Side-chain requirements of a minibinder against a periplasmic heavy metal sensor

The site considered here, on a periplasmic heavy metal sensor from Corynebacterium yudongzhengii, poses a mixed chemical problem. Acidic residues, aromatic rings, aliphatic side chains and several arginines share one largely helical surface, which a 75-residue binder must accommodate.

Target sequence: MVLAAALVGITVLVMHRPDRDQQLAALRTSIELSADEIREVLDEYERFALGEDAESIADRTLRRPALLNDDSPDEDIARFHFEAATARRFLHRLPARTADPGLTAAQLENLLSVTDGRALCLREAWVAARRAGRRLGP

Starting binder: DMTRVERIAFYRWRIRKVLRQLAATPPGSPRYRELERQLAALRERLAAAEAAPPFPPGAVSEIVLEDLAEKLKPV

Predicted complex (target, then binder):
Amino acid sequence: MVLAAALVGITVLVMHRPDRDQQLAALRTSIELSADEIREVLDEYERFALGEDAESIADRTLRRPALLNDDSPDEDIARFHFEAATARRFLHRLPARTADPGLTAAQLENLLSVTDGRALCLREAWVAARRAGRRLGP
Amino acid sequence: DMTRVERIAFYRWRIRKVLRQLAATPPGSPRYRELERQLAALRERLAAAEAAPPFPPGAVSEIVLEDLAEKLKPV
């Protein structure tokens, strides 16, 4: 019954295809959530650098003024500014890359891995830079 | 911890910043001498990063390679 076996195989493939679309959508959602983690760190720096509330002003003028200096000779502060600059460029390009309909699940998983890695690296660099800024003081 | 490509990109970025500062600083000033010391240290660190072994061929996906290449572009 070769015809019946072929029909079962086609049916299984058709039923599996809706799950594949959901898998791709879940991967794209996961990439966006990871990108939000990157934006969160950048927003923390922007509140520190540009916030007009008393705490932000006190922090950047009295506690950690060295953290503002993207020309800092301190390696931790310099590294944060480098990672932040490359992360902004990455985020600018990410929506078009994520929306590419030609991406496979494996390619989206790799893109998620890259995005997660940047988010972790940027958060760690931010923590180290804040520690260095406190150490260096005014 | 940064990969080899990230260290190269980072030290190149820092060297460019120091070179711009040197161009804006009077030669022979104390600041100029400090910037020269910084430049020399950064060049040593860049040379050390460049001497480290690269990734084996085919060890990383195309998406990862594109991200690493993007990091090497000046910011």

All structures and effects on binding described here come from computation, not experiment. Initially, binder helix 1 lies against the target between D70 and F82, while helix 3 meets residues between R89 and R118. Each variant is made from and compared with the baseline, the best design so far.

The I63L variant is likely to bind the target less avidly than the starting baseline. I63, in helix 3, rests against target N110 and L111. Leucine keeps the hydrophobicity but moves the branch point, which may alter the fit, although no reliable pose confirms this.

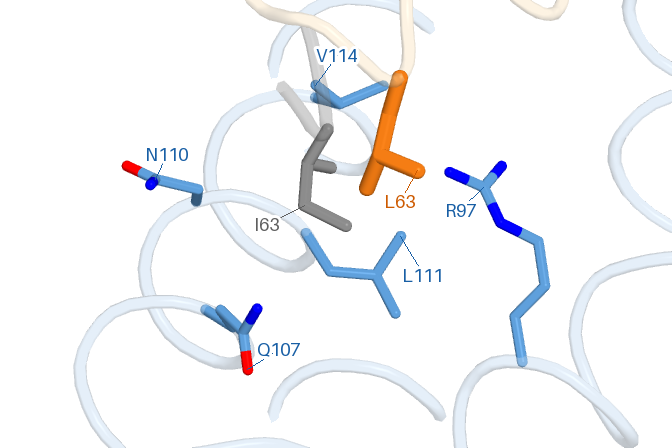
I63L overlaid on the baseline pose near target N110 and L111, with the old side chain gray, the new one orange and target residues blue. Only one of the repeated predictions is pictured each time, with dashes for its possible hydrogen bonds; a bond that most other predictions lack is treated as absent in the text.

Following F10V, the target is predicted to be bound far worse. F10, in helix 1, nestles among target E75, A78, R79 and F82. The variant's placement is uncertain, but valine is probably too short to fill that space.

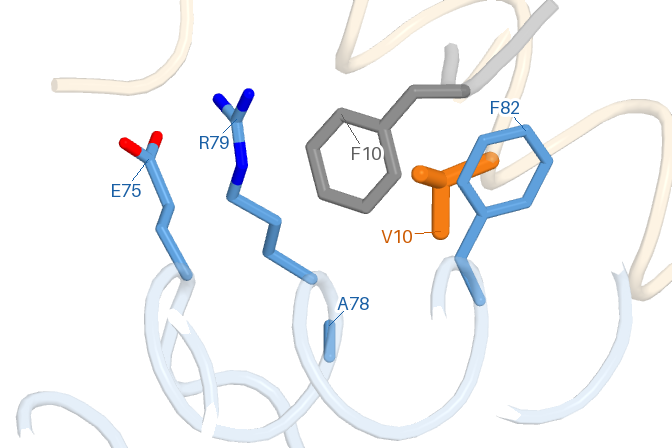
F10V among target E75, A78, R79 and F82.

With F10K, E70Q and V75A together, modelled binding drops. The mutations remove the F10 ring, the charge that pairs binder E70 with target R89 and R93, and part of the side chain touching target A85. No dependable structure results, and their effects cannot be separated.

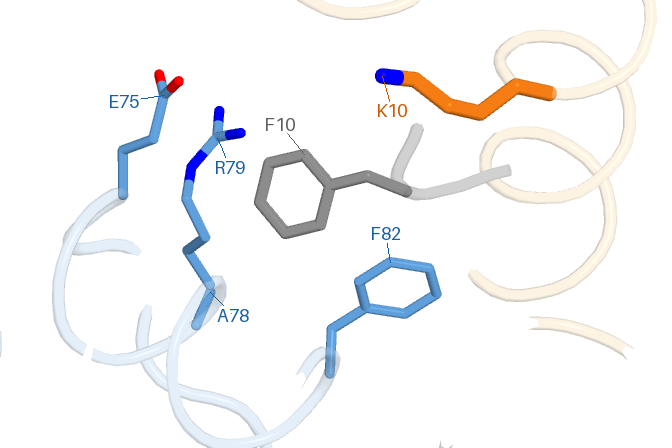
F10K overlaid on the baseline pose near target E75, A78, R79 and F82.

The V64I change seems to hurt predicted binding. V64, in helix 3, only grazes target V114, and the variant cannot be placed with confidence, so the contacts leave this loss unexplained.

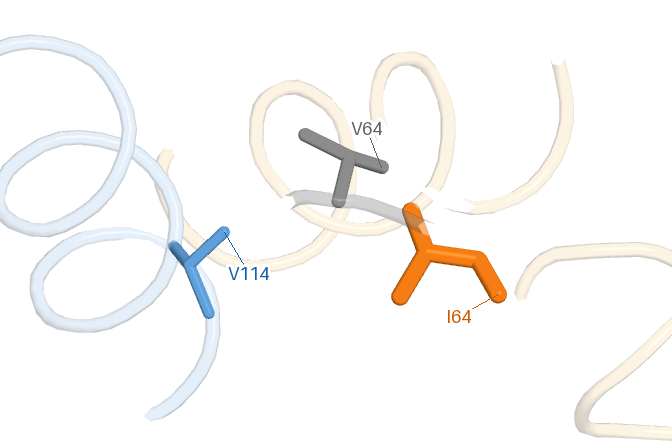
V64I overlaid on the baseline pose beside target V114.

In the case of D67S, computed binding gets much worse. D67, in helix 3, lies against target V114 and forms a salt bridge with R118. The new geometry is unresolved, but neutral serine cannot keep that ion pair, a plausible cause.

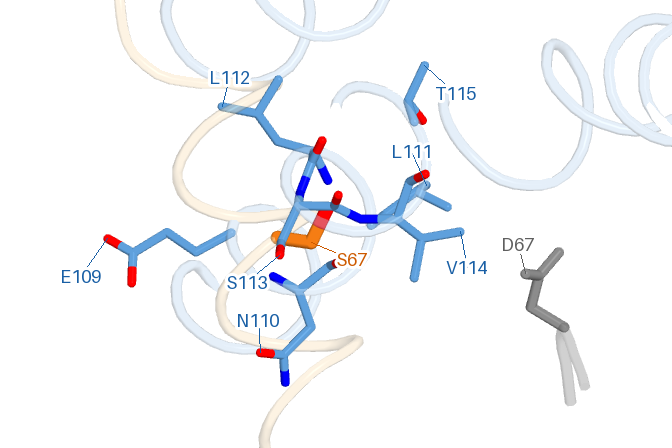
D67S overlaid on the baseline pose near target N110, L111 and V114.

For predicted binding, A9Y is harmful. The methyl group of A9, in helix 1, meets target F82. Tyrosine may be too bulky for this spot, though its position remains uncertain.

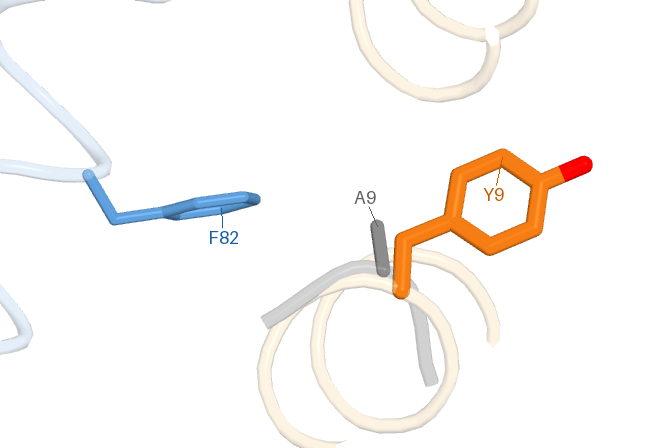
A9Y beside target F82.

The F10L variant is likely to bind far less avidly than the baseline. Leucine is larger than valine, yet it too yields no trustworthy pose. The surface formed by target E75, A78, R79 and F82 appears to need the broad, flat phenyl ring, beyond hydrophobicity alone.

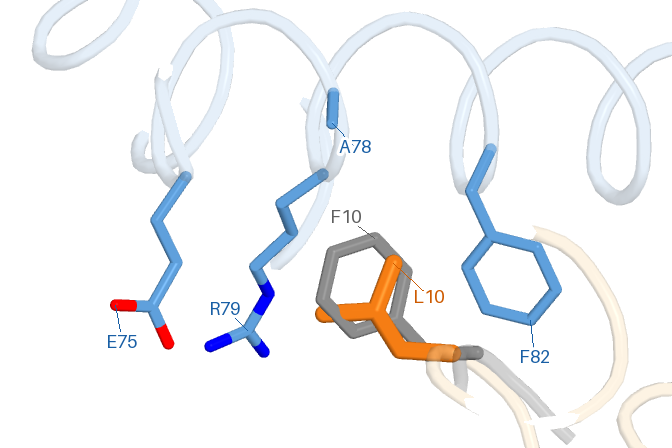
F10L among target E75, A78, R79 and F82.

Following K17E, the target is expected to be bound much worse. K17, in helix 1, forms salt bridges with target loop residues D70 and D71. Reversing its charge presumably turns attraction into repulsion, and no well-defined complex emerges.

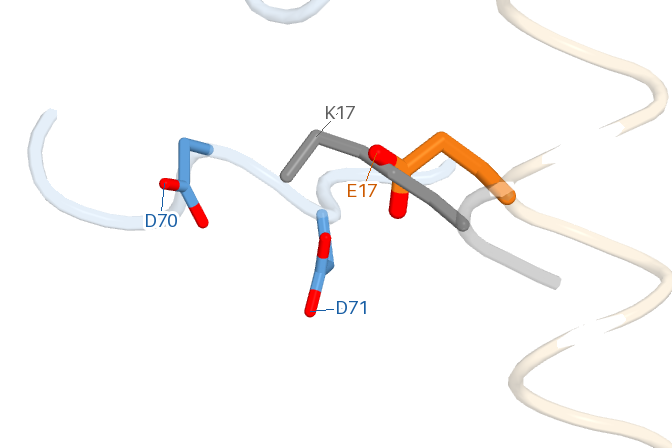
K17E beside target D70 and D71.

With Q21Y, modelled binding drops sharply. Q21, a helical turn beyond K17, touches target D71. A large aromatic group may suit this acidic loop less well than a flexible amide, but the variant's contacts cannot be assigned.

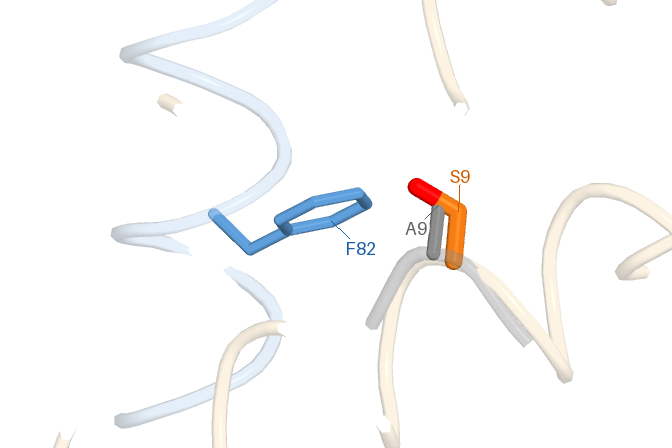
Q21Y overlaid on the baseline pose near target N69 and D71.

The A9S change seems to hurt predicted binding severely. Serine adds a hydroxyl where alanine meets target F82, and the pose becomes indeterminate. Together with A9Y, this suggests that the position needs to be both small and nonpolar.

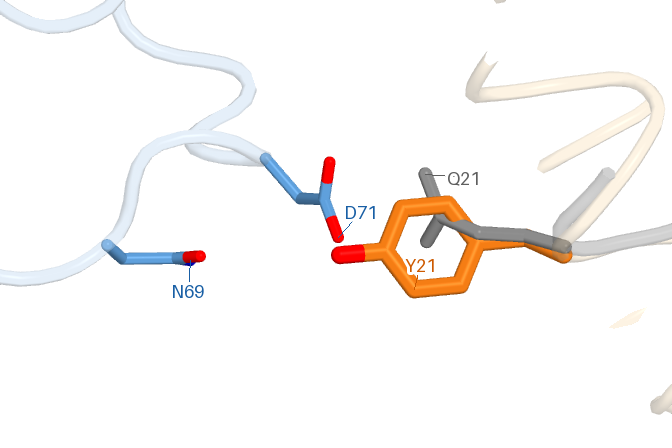
A9S beside target F82.

In the case of V75L, computed binding gets better. The binder's C-terminal valine contacts only target A85, whereas leucine also reaches F82 and T86. The longer side chain probably buries more nonpolar surface. This variant becomes the baseline.

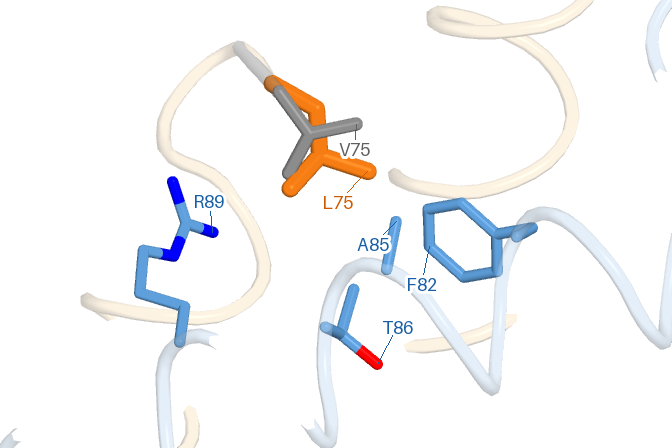
V75L near target F82, A85, T86 and R89.

For predicted binding, the combination of F10H, K17E and L75N is very harmful. Polar groups replace two hydrophobic side chains that touch target F82, and the lysine paired with target D70 and D71 becomes acidic. No reliable arrangement is found. K17E, damaging by itself, could suffice to explain the loss.

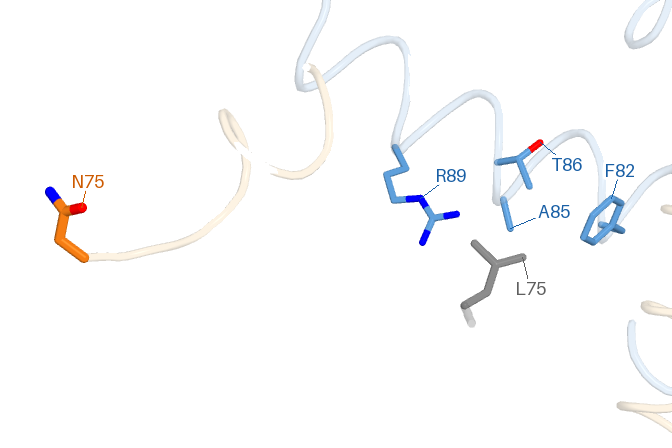
L75N overlaid on the baseline pose near target F82, A85 and T86.

The W13F variant is likely to bind much less avidly than the baseline. W13, in helix 1, spans target A78, H81 and F82. A smaller ring may cover this patch poorly in the present background, although the structure is too uncertain to tell.

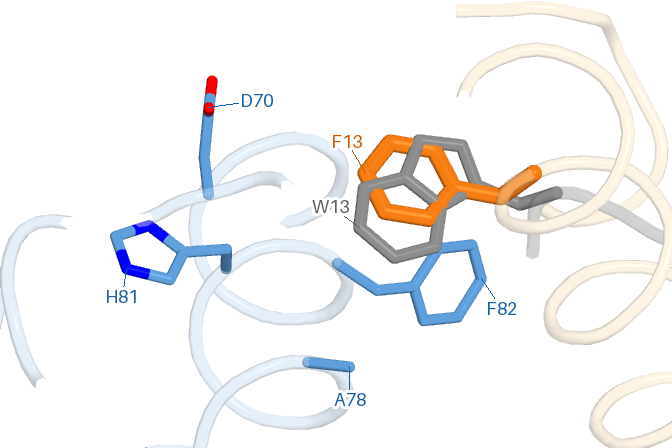
W13F near target A78, H81 and F82.

Following K71D, the target is predicted to be bound far better. K71, in helix 3, holds a positive charge close to target R118, whereas aspartate forms a salt bridge with target R89 and lies against F82. Exchanging repulsion for attraction probably drives the gain. Elsewhere, binder I63 trades target N110 for F90 and R97, and binder K17 settles against target D71. Binder D67 leaves target V114, and binder E70 loses its backbone hydrogen bond to target R89. K71D joins V75L in the baseline.

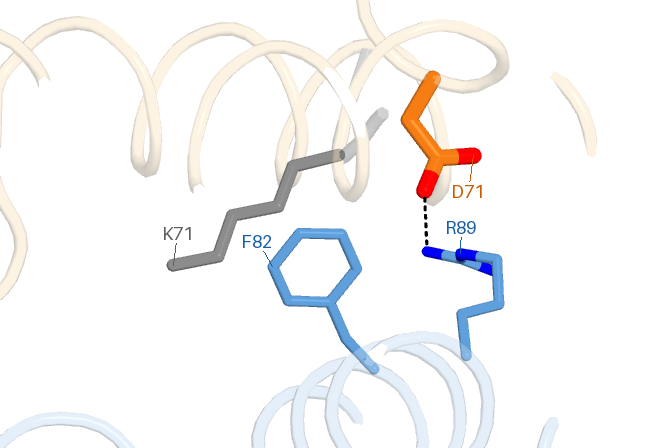
K71D near target F82 and R89, with the previous binder overlaid on the new pose.

With E6L, modelled binding drops steeply. E6, in helix 1, scarcely reaches target F82, while leucine contacts target E83 and C121 in a shifted pose. Binder W13 loses target A78 and H81, binder M2 moves from target R79 to V114 and G117, and binder R7 approaches the like-charged target R79. The new packing apparently costs more than it returns.

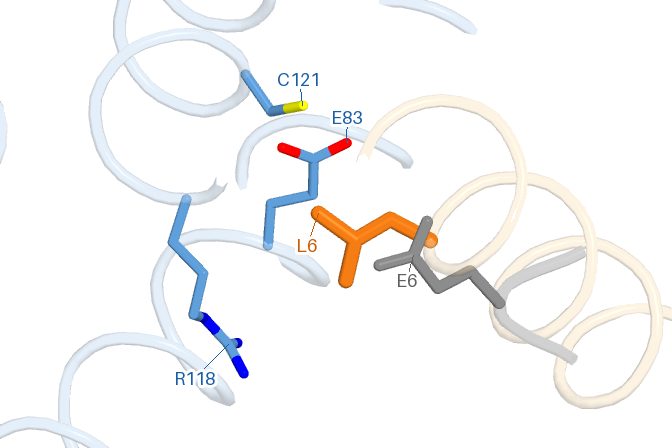
E6L near target E83, R118 and C121.

The E66D change seems to do essentially nothing to predicted binding. E66, in helix 3, lies along target R93 and forms salt bridges with R93 and R97. The shorter aspartate retains only a backbone hydrogen bond to R93, suggesting that these ion pairs contribute little net benefit. The baseline keeps E66.

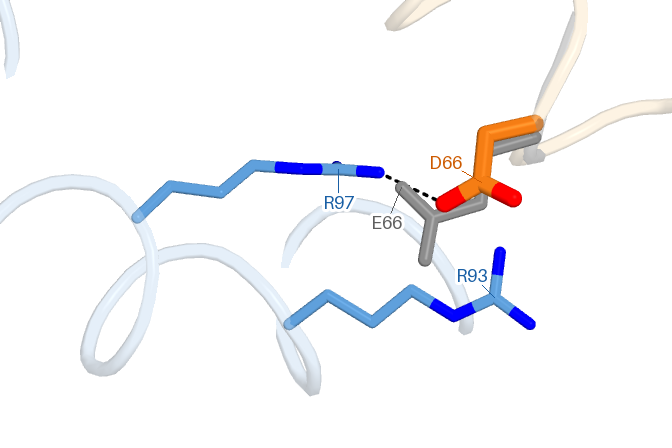
E66D beside target R93 and R97.

In the case of W13F, F55D and I63L together, computed binding gets better, and all three are carried forward. Binder F13 keeps target H81 and F82 but loses A78. Binder L63 keeps target R97, L111 and V114, gives up F90 and adds a backbone hydrogen bond to R97. Binder loop position 55 makes no lasting target contact before or after. Elsewhere, binder R14 gains contact with target E75, binder L68 meets target F82, and binder K17 hydrogen-bonds to the backbone of target D70, while binder Y11 loses its hydrogen bond to target E75. W13F and I63L are each unfavorable alone in baselines lacking K71D, so context appears to matter, and no single mutation can be credited.

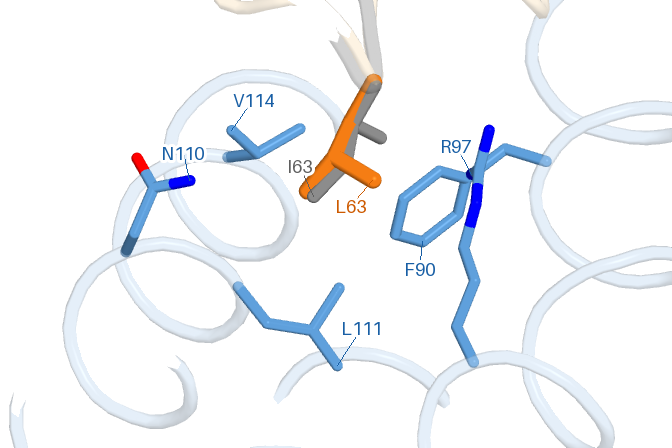
I63L near target F90, R97, L111 and V114.

This last variant, carrying W13F, F55D, I63L, K71D and V75L, is the best overall. It has a confidently modelled interface and is predicted to bind far better than the starting design.

Final binder: DMTRVERIAFYRFRIRKVLRQLAATPPGSPRYRELERQLAALRERLAAAEAAPPDPPGAVSELVLEDLAEDLKPL

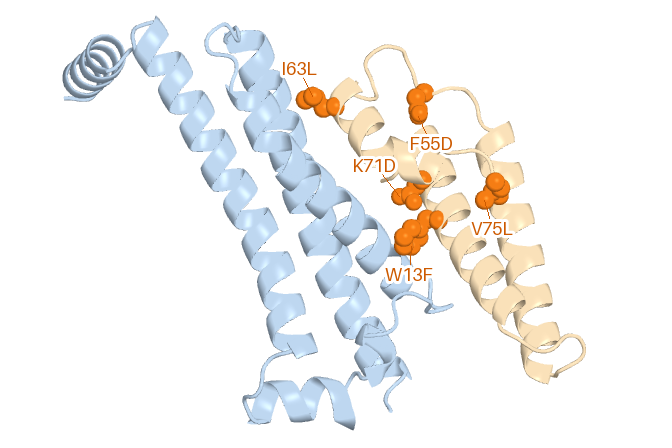
The final complex, with the target pale blue, the binder pale orange and side chains that differ from the start as orange spheres.

The predictions favor a binder that surrounds target F82 with nonpolar groups and matches the charges on either side. On helix 1, this means a small, nonpolar A9, phenylalanine at position 10 and an aromatic ring at 13, whose preferred size seems to depend on context. Binder K17 supplies positive charge to target D70 and D71, with Q21 alongside, and binder R14 and R45 pair with target E75.

On helix 3, the predictions favor aspartates at 67 and 71 facing the target's arginines, and an aliphatic residue at 63 against target L111 and V114. Position 66 accepts either acidic residue. Leucine is preferred to valine at binder position 75, although it is not among the final model's steady contacts. The changes to avoid are placing like charges together, removing the F10 ring or the D67 charge, introducing tyrosine at 9 or 21 or serine at 9, and adding hydrophobic bulk at the peripheral binder positions 6 and 64.